The target was the protein component of ribonuclease P from Clostridia, part of the enzyme that trims the 5′ end of precursor tRNAs.

Target sequence: MLPKDRRLRKRADFRKVYQHGRSLAGRYLVVYYLNSGKNKTRFGFSISKKIGKAHERNRIKRTLREVCRKNLRQFKEGFDIIFIARSKIKGINYHGVEKDLLKLSRRANISDKR

Starting minibinder, 94 residues: QEEELEEILFRKASPRLRRIIRRVIRELQKTPGKAGIEAIVQIVIEVVDDEDDDDDDDDVDFLIRQLNSAFSESNGDEDDAARSFHDFLDRLLR

This is the structural model for those sequences.
Amino acid sequence: MLPKDRRLRKRADFRKVYQHGRSLAGRYLVVYYLNSGKNKTRFGFSISKKIGKAHERNRIKRTLREVCRKNLRQFKEGFDIIFIARSKIKGINYHGVEKDLLKLSRRANISDKR
Amino acid sequence: QEEELEEILFRKASPRLRRIIRRVIRELQKTPGKAGIEAIVQIVIEVVDDEDDDDDDDDVDFLIRQLNSAFSESNGDEDDAARSFHDFLDRLLR
Repeated sequence: MLPKDRRLRKRADFRKVYQHGRSLAGRYLVVYYLNSGKNKTRFGFSISKKIGKAHERNRIKRTLREVCRKNLRQFKEGFDIIFIARSKIKGINYHGVEKDLLKLSRRANISDKR
Repeated sequence: QEEELEEILFRKASPRLRRIIRRVIRELQKTPGKAGIEAIVQIVIEVVDDEDDDDDDDDVDFLIRQLNSAFSESNGDEDDAARSFHDFLDRLLR
């Protein structure tokens, strides 16, 4: 499970990332990221109600959290990161999400190339 | 900066991008009160995804970059940024 000190939770923190961060689009995700000046990188997730019912959205959020937890060492520190689910993410398994998320993170230069 | 904006406006939106822009504007008009950046980002993504096109990543990147620019220039004034973004979209439709 992704530790609490690695979670972006406050609405004000999300707003800062949207307002001041940069973005990139991938096949299943859009990423927003901001150098927060803090020691630890934190992850937030945004999953529109249009994507599915509550249990479907919760499953997608758990998948995204687990991908981030498993690959935490690959991420550079000091970022606040928001992953936004695109509708195409429905029906994509853990490995497909992981591949797209890591590819997108390398393109954004918020993770190492390994 | 002025040169990049002028080149974008000169190229005019493709028929596909114009449909997307019209739909984004309609969704923004449906939103009661003033939309914050989070809501506008979601509208853009949802409208582009509804077009069911294999090459829609560039449209998302383009529209969201313009939105991000409007918010950066406003120093966080969401009303001013939303208006600037809407004005940009209107200019692309002309």

The site combined strand residues, including Ser23, Ala25, Val30, Tyr32 and Ile84, with a helix carrying Tyr18 and Gln19 and a basic region around Lys50, Arg86 and Lys88. The binder faced it mainly through helices 3 and 4. All structures and outcomes here were computed, and none was measured. Each variant was made from, and compared with, the best design so far, called the template.

## Variant 1: positions 68 and 78

Binder asparagine 68 was changed to leucine, and glutamate 78 to tyrosine. Asn68 had hydrogen-bonded to target Ser23 and Tyr32, while Glu78 had paired with target Arg15 and bonded to Gln19.

Against the template, the computed effect on binding was strongly negative. No reliable pose emerged. Leucine cannot make side-chain hydrogen bonds, a plausible cost, though neither replacement was tested alone.

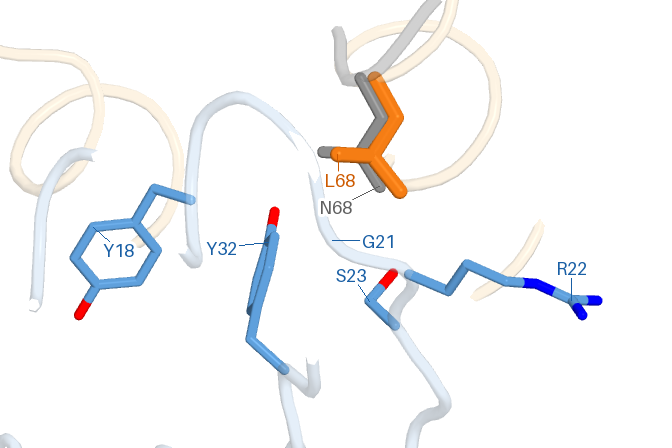
Asparagine 68 to leucine near target Ser23 and Tyr32, with the old side chain gray, the new one orange and target residues blue. These views use one predicted model apiece and draw its polar contacts as dashes; the text goes by what most predictions agree on, which may be fewer bonds.

## Variant 2: positions 38 and 71

Glutamate 38 became phenylalanine, and phenylalanine 71 became serine. The old residues had rested against target Tyr18 and Gln19, respectively.

This variant behaved as a severely compromised binder in the prediction, and its placement was uncertain. A bulky ring at 38 may have crowded the target helix, or serine may have offered it too little nonpolar surface.

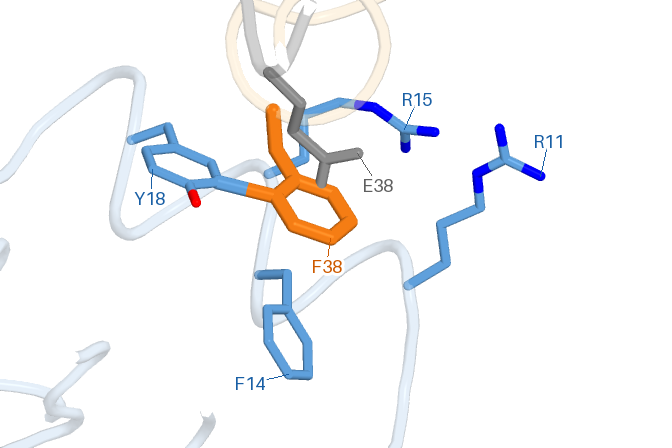
Glutamate 38 to phenylalanine near target Arg15 and Tyr18.

## Variant 3: positions 45 and 49

The replacements were isoleucine 45 to glycine and aspartate 49 to glutamine. Ile45 had packed against target Val30, Ile84 and Arg86. Asp49 had formed a salt bridge with target Arg86 and hydrogen bonds to Ser87.

Following these replacements, the binder was expected to bind much less tightly. The model could not place it with confidence. Hydrophobic packing and a charge pair were removed together, and glycine also tends to weaken helices.

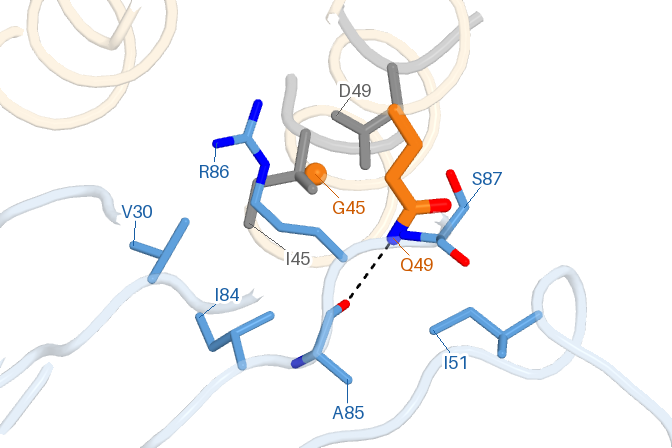
Isoleucine 45 to glycine and aspartate 49 to glutamine near target Val30, Ile84, Arg86 and Ser87.

## Variant 4: positions 45 and 49

Isoleucine 45, which had covered target Val30 and Ile84, went to lysine. Aspartate 49, the partner of target Arg86, again went to glutamine.

The binder bearing this pair was predicted to engage the target far less tightly than the template, with no dependable pose. Lysine probably suited neither the nonpolar patch nor the nearby arginine, but the shared glutamine could explain both this result and the previous one.

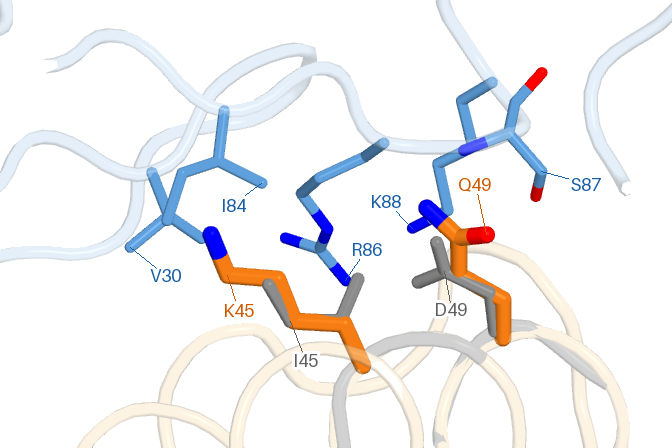
Isoleucine 45 to lysine and aspartate 49 to glutamine, overlaid on the earlier pose near target Val30, Ile84 and Arg86.

## Variant 5: positions 49 and 50

Aspartate 49 was lengthened to glutamate, and aspartate 50 became asparagine. Only Asp49 had made steady contacts, with target Arg86 and Ser87.

For this variant, the modelled interface bound worse. Position 49 kept its charge, and without a trustworthy pose the cause remained unclear.

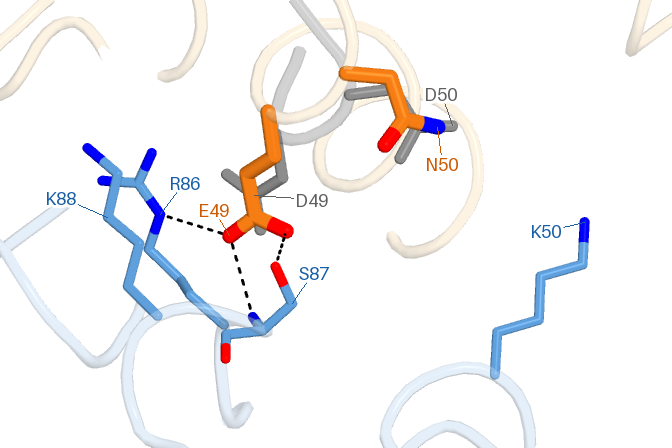
Aspartate 49 to glutamate and aspartate 50 to asparagine near target Lys50, Arg86 and Ser87.

## Variant 6: positions 50 and 78

Aspartate 50, which had no steady partner, became serine. Glutamate 78, which had bonded to target Arg15 and Gln19, became arginine.

The computed effect on binding was roughly flat. Neither new residue held a target contact, and binder Ile37 lost touch with target Gln19. The salt bridge at 78 therefore seemed dispensable, which pointed toward position 68 as the likelier problem in variant 1.

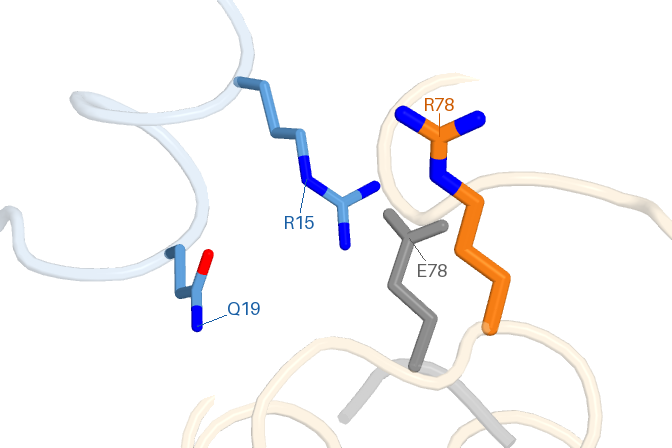
Glutamate 78 to arginine near target Arg15 and Gln19.

## Variant 7: positions 60 and 61

Valine 60 was changed to arginine, and aspartate 61 to alanine. Both had touched target Ala25, with Asp61 also hydrogen-bonding to its backbone.

The variant behaved as a badly compromised binder in the model and lacked a credible pose. Alanine could not supply that bond, and arginine may have been repelled by target Arg86.

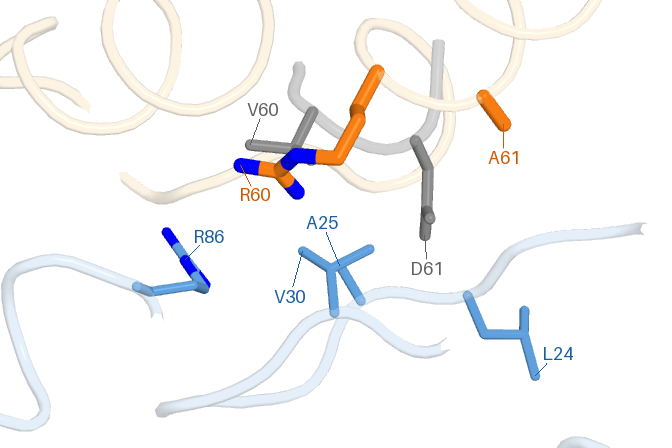
Valine 60 to arginine and aspartate 61 to alanine near target Ala25 and Arg86.

## Variant 8: positions 57 and 64

The replacements were aspartate 57 to glutamate and isoleucine 64 to leucine. Asp57 had formed a salt bridge with target Arg86, and Ile64 had leaned on target Tyr32.

Following these replacements, the binder was expected to bind much more tightly, and it became the template. Glu57 left Arg86 to lie against target Ala25 and Gly26, while Leu64 met target Ser23. Binder Asp53 gained a backbone hydrogen bond to target Lys88 and Asp61 reached target Leu24, although Glu78 lost its bond to target Gln19. Both new residues favor helices more than the old ones and may have seated helix 4 better, but their contributions were not separated.

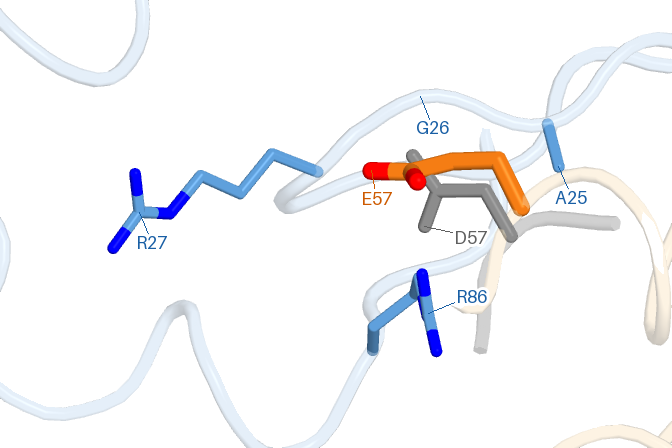
Aspartate 57 to glutamate near target Ala25, Gly26, Arg27 and Arg86.

## Variant 9: positions 62 and 68

Phenylalanine 62, with no steady target contact, became asparagine. Asparagine 68, bonded to target Ser23 and Tyr32, became glutamate.

The resulting binder was predicted to engage the target far less tightly than the template. Glu68 kept both partners and added target Arg22, while binder Asp61 and Leu64 lost their contacts with target Leu24 and Ser23. Removing Phe62 may have loosened the binder's own core.

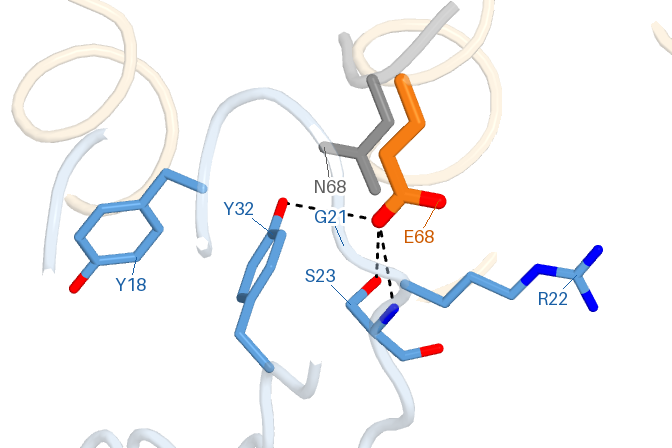
Asparagine 68 to glutamate near target Arg22, Ser23 and Tyr32.

## Variant 10: positions 46 and 64

Glutamate 46 went to isoleucine, and leucine 64 to phenylalanine. Glu46 had hydrogen-bonded to target Ser48 and touched Lys50, while Leu64 had touched target Ser23.

For this variant, the modelled interface bound much worse. Phe64 spread across target Ser23, Val30 and Tyr32, and binder Asp61 gained a salt bridge with target Arg107. Ile46 still touched Lys50 but lost the Ser48 bond. That loss, or crowding by the ring, may have outweighed the added contacts.

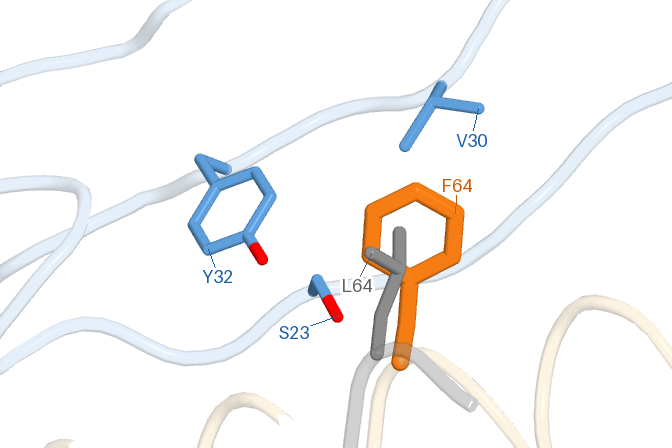
Leucine 64 to phenylalanine near target Ser23, Val30 and Tyr32.

## Variant 11: positions 45 and 48

Isoleucine 45 became tryptophan, and valine 48 became glutamine. Ile45 had sat against target Val30, Ile84 and Arg86, whereas Val48 had only grazed Arg86.

The computed effect on binding was strongly negative, and no convincing pose was found. Tryptophan may have been too large for the patch, although the glutamine could also have contributed.

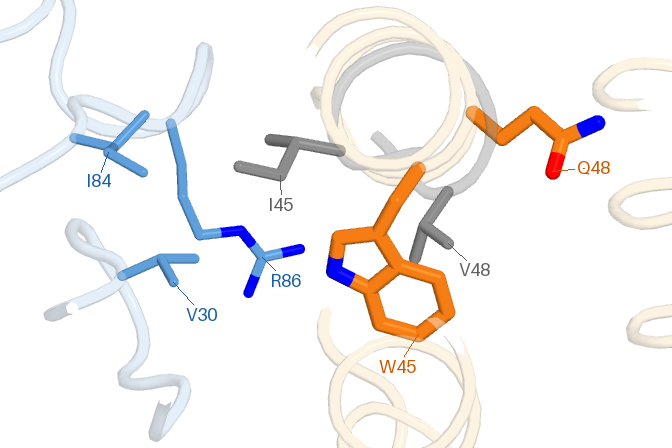
Isoleucine 45 to tryptophan and valine 48 to glutamine, overlaid on the earlier pose near target Val30, Ile84 and Arg86.

## Variant 12: positions 49 and 50

Aspartate 49 was changed to glutamate, and aspartate 50 to leucine. Asp49 had held target Arg86 and Ser87, and in this template Asp50 had paired with target Lys50.

In the prediction, this variant behaved much like the template. Glu49 preserved the salt bridge and hydrogen bonds. Leu50 had no steady partner, and a few other contacts lapsed, including that of binder Asp56 with target Lys88. Glutamate thus appeared acceptable at 49, and the contrast with variant 5 may have reflected position 50 or the newer template.

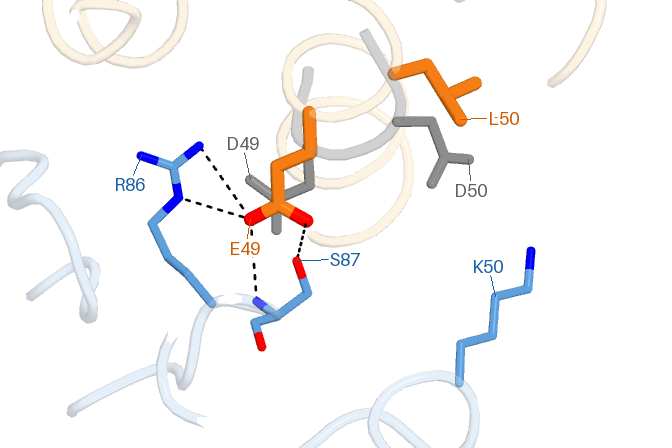
Aspartate 49 to glutamate and aspartate 50 to leucine near target Lys50, Arg86 and Ser87.

## Variant 13: positions 49 and 56

The replacements were aspartate 49 to serine and aspartate 56 to methionine. Both aspartates had formed salt bridges with target Arg86, and Asp56 also with Lys88.

Following these replacements, the binder was expected to bind far less tightly. Ser49 still hydrogen-bonded to Arg86 and, through backbone, to Ser87, but Met56 only brushed Arg86. Neutral groups apparently could not stand in for both acids at this basic patch.

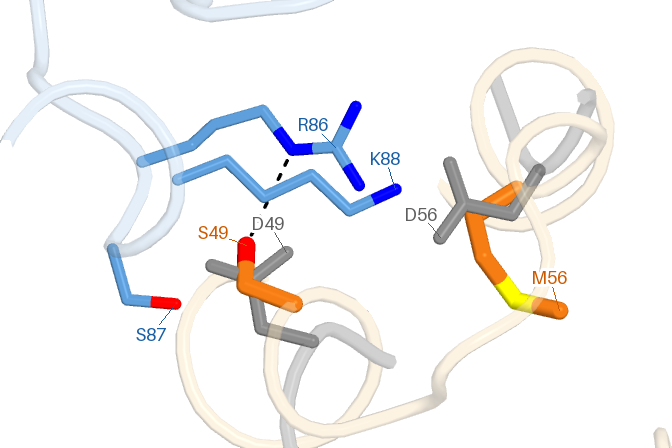
Aspartate 49 to serine and aspartate 56 to methionine near target Arg86, Ser87 and Lys88.

## Variant 14: positions 60 and 68

Valine 60, next to target Ala25, became leucine. Asparagine 68, the partner of target Ser23 and Tyr32, became glutamate.

The binder bearing these was predicted to engage the target about as tightly as the template. Leu60 reached further, to target Val30 and Arg86, and binder Glu57 paired with Arg86. Glu68 bonded to Ser23 but lost Tyr32. Unless the leucine masked a penalty, glutamate was tolerated, which implicated the loss of Phe62 in variant 9.

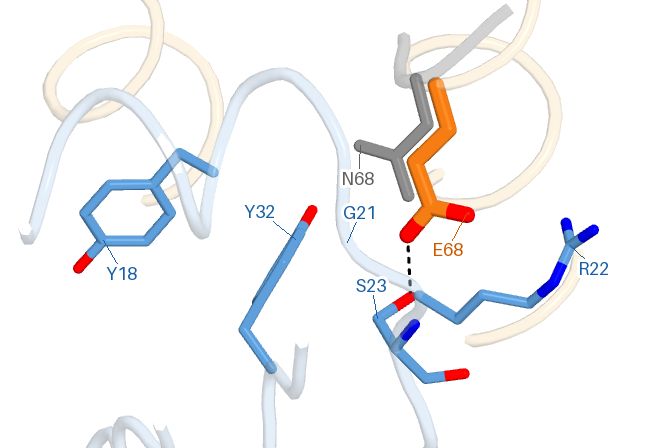
Asparagine 68 to glutamate near target Ser23 and Tyr32.

## Variant 15: positions 55 and 71

Aspartate 55, a loop residue without a steady target contact, went to glycine. Phenylalanine 71, which had rested on target Gln19, went to valine.

For this variant, the modelled interface bound better, and it became the template. Val71 still touched Gln19, binder Gly76 gained a backbone hydrogen bond to that residue, and Glu57 reached target Arg27. A smaller nonpolar side chain may have allowed a closer approach, or glycine may have relaxed the loop.

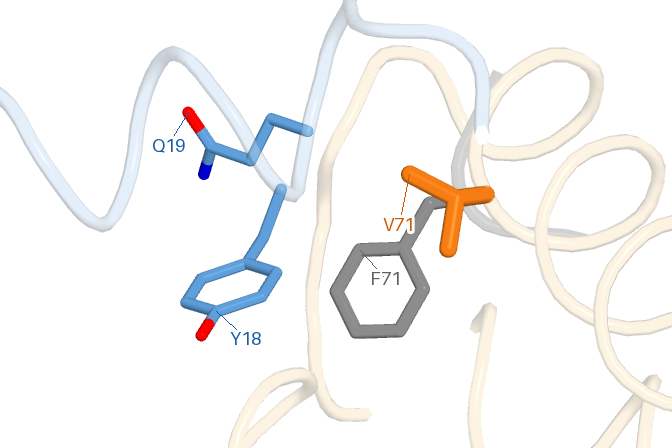
Phenylalanine 71 to valine near target Tyr18 and Gln19.

## Variant 16: positions 8 and 61

Isoleucine 8, which had no steady target contact, became leucine. Aspartate 61, which had packed against target Ala25 and bonded to its backbone, became threonine.

The computed effect on binding was negative. Thr61 kept the hydrogen bond but lost the packing. Reduced contact or the missing charge may have mattered, though an effect of Leu8 on the fold was not excluded.

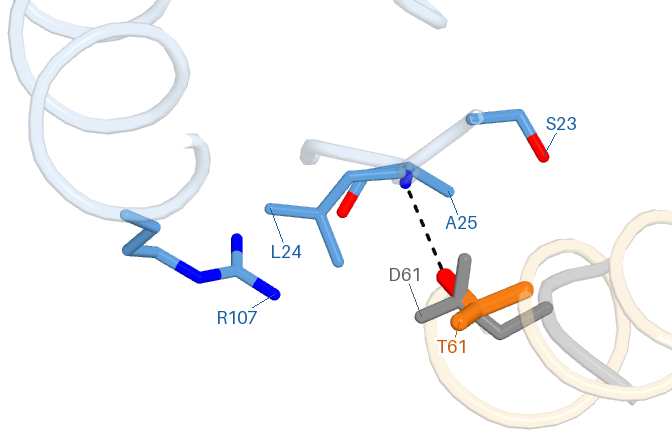
Aspartate 61 to threonine near target Leu24, Ala25 and Arg107.

## The final design

Variant 15 was the best overall, with a confidently modelled interface and much better predicted binding than the start. It carried aspartate 55 to glycine, aspartate 57 to glutamate, isoleucine 64 to leucine and phenylalanine 71 to valine.

Final sequence: QEEELEEILFRKASPRLRRIIRRVIRELQKTPGKAGIEAIVQIVIEVVDDEDDDGDEDDVDFLLRQLNSAVSESNGDEDDAARSFHDFLDRLLR

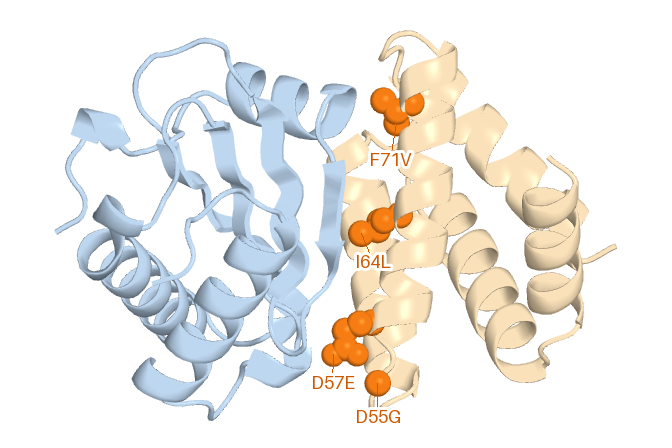
The final complex, with the target pale blue, the binder pale orange and side chains that differ from the start as orange spheres.

## What the predictions favored

Because replacements came in pairs, preferences at single positions remained inferences. The predictions favored acids at binder positions 49 and 56, facing target Arg86, Ser87 and Lys88, beside a medium-sized hydrophobic residue, Ile45, over target Val30 and Ile84. The best design also kept binder Glu46 at target Ser48 and Lys50, with Ile37, Glu38 and Val41 against target Tyr18.

Along helix 4, they favored Glu57 together with Leu64, valine or leucine at 60, Asp61 at target Ala25, and a hydrogen-bonding residue at 68 for target Ser23. Val71 against target Gln19 did well in combination with Gly55. Binder positions 50 and 78 tolerated some loss of negative charge.

The changes to avoid were neutralizing the acids at 49, 56 and 61, placing positive charge at 45 or 60, stripping the side chain from 45, adding large rings at 38, 45 or 64, and making Phe62 polar. Extra contacts alone did not ensure better predicted binding.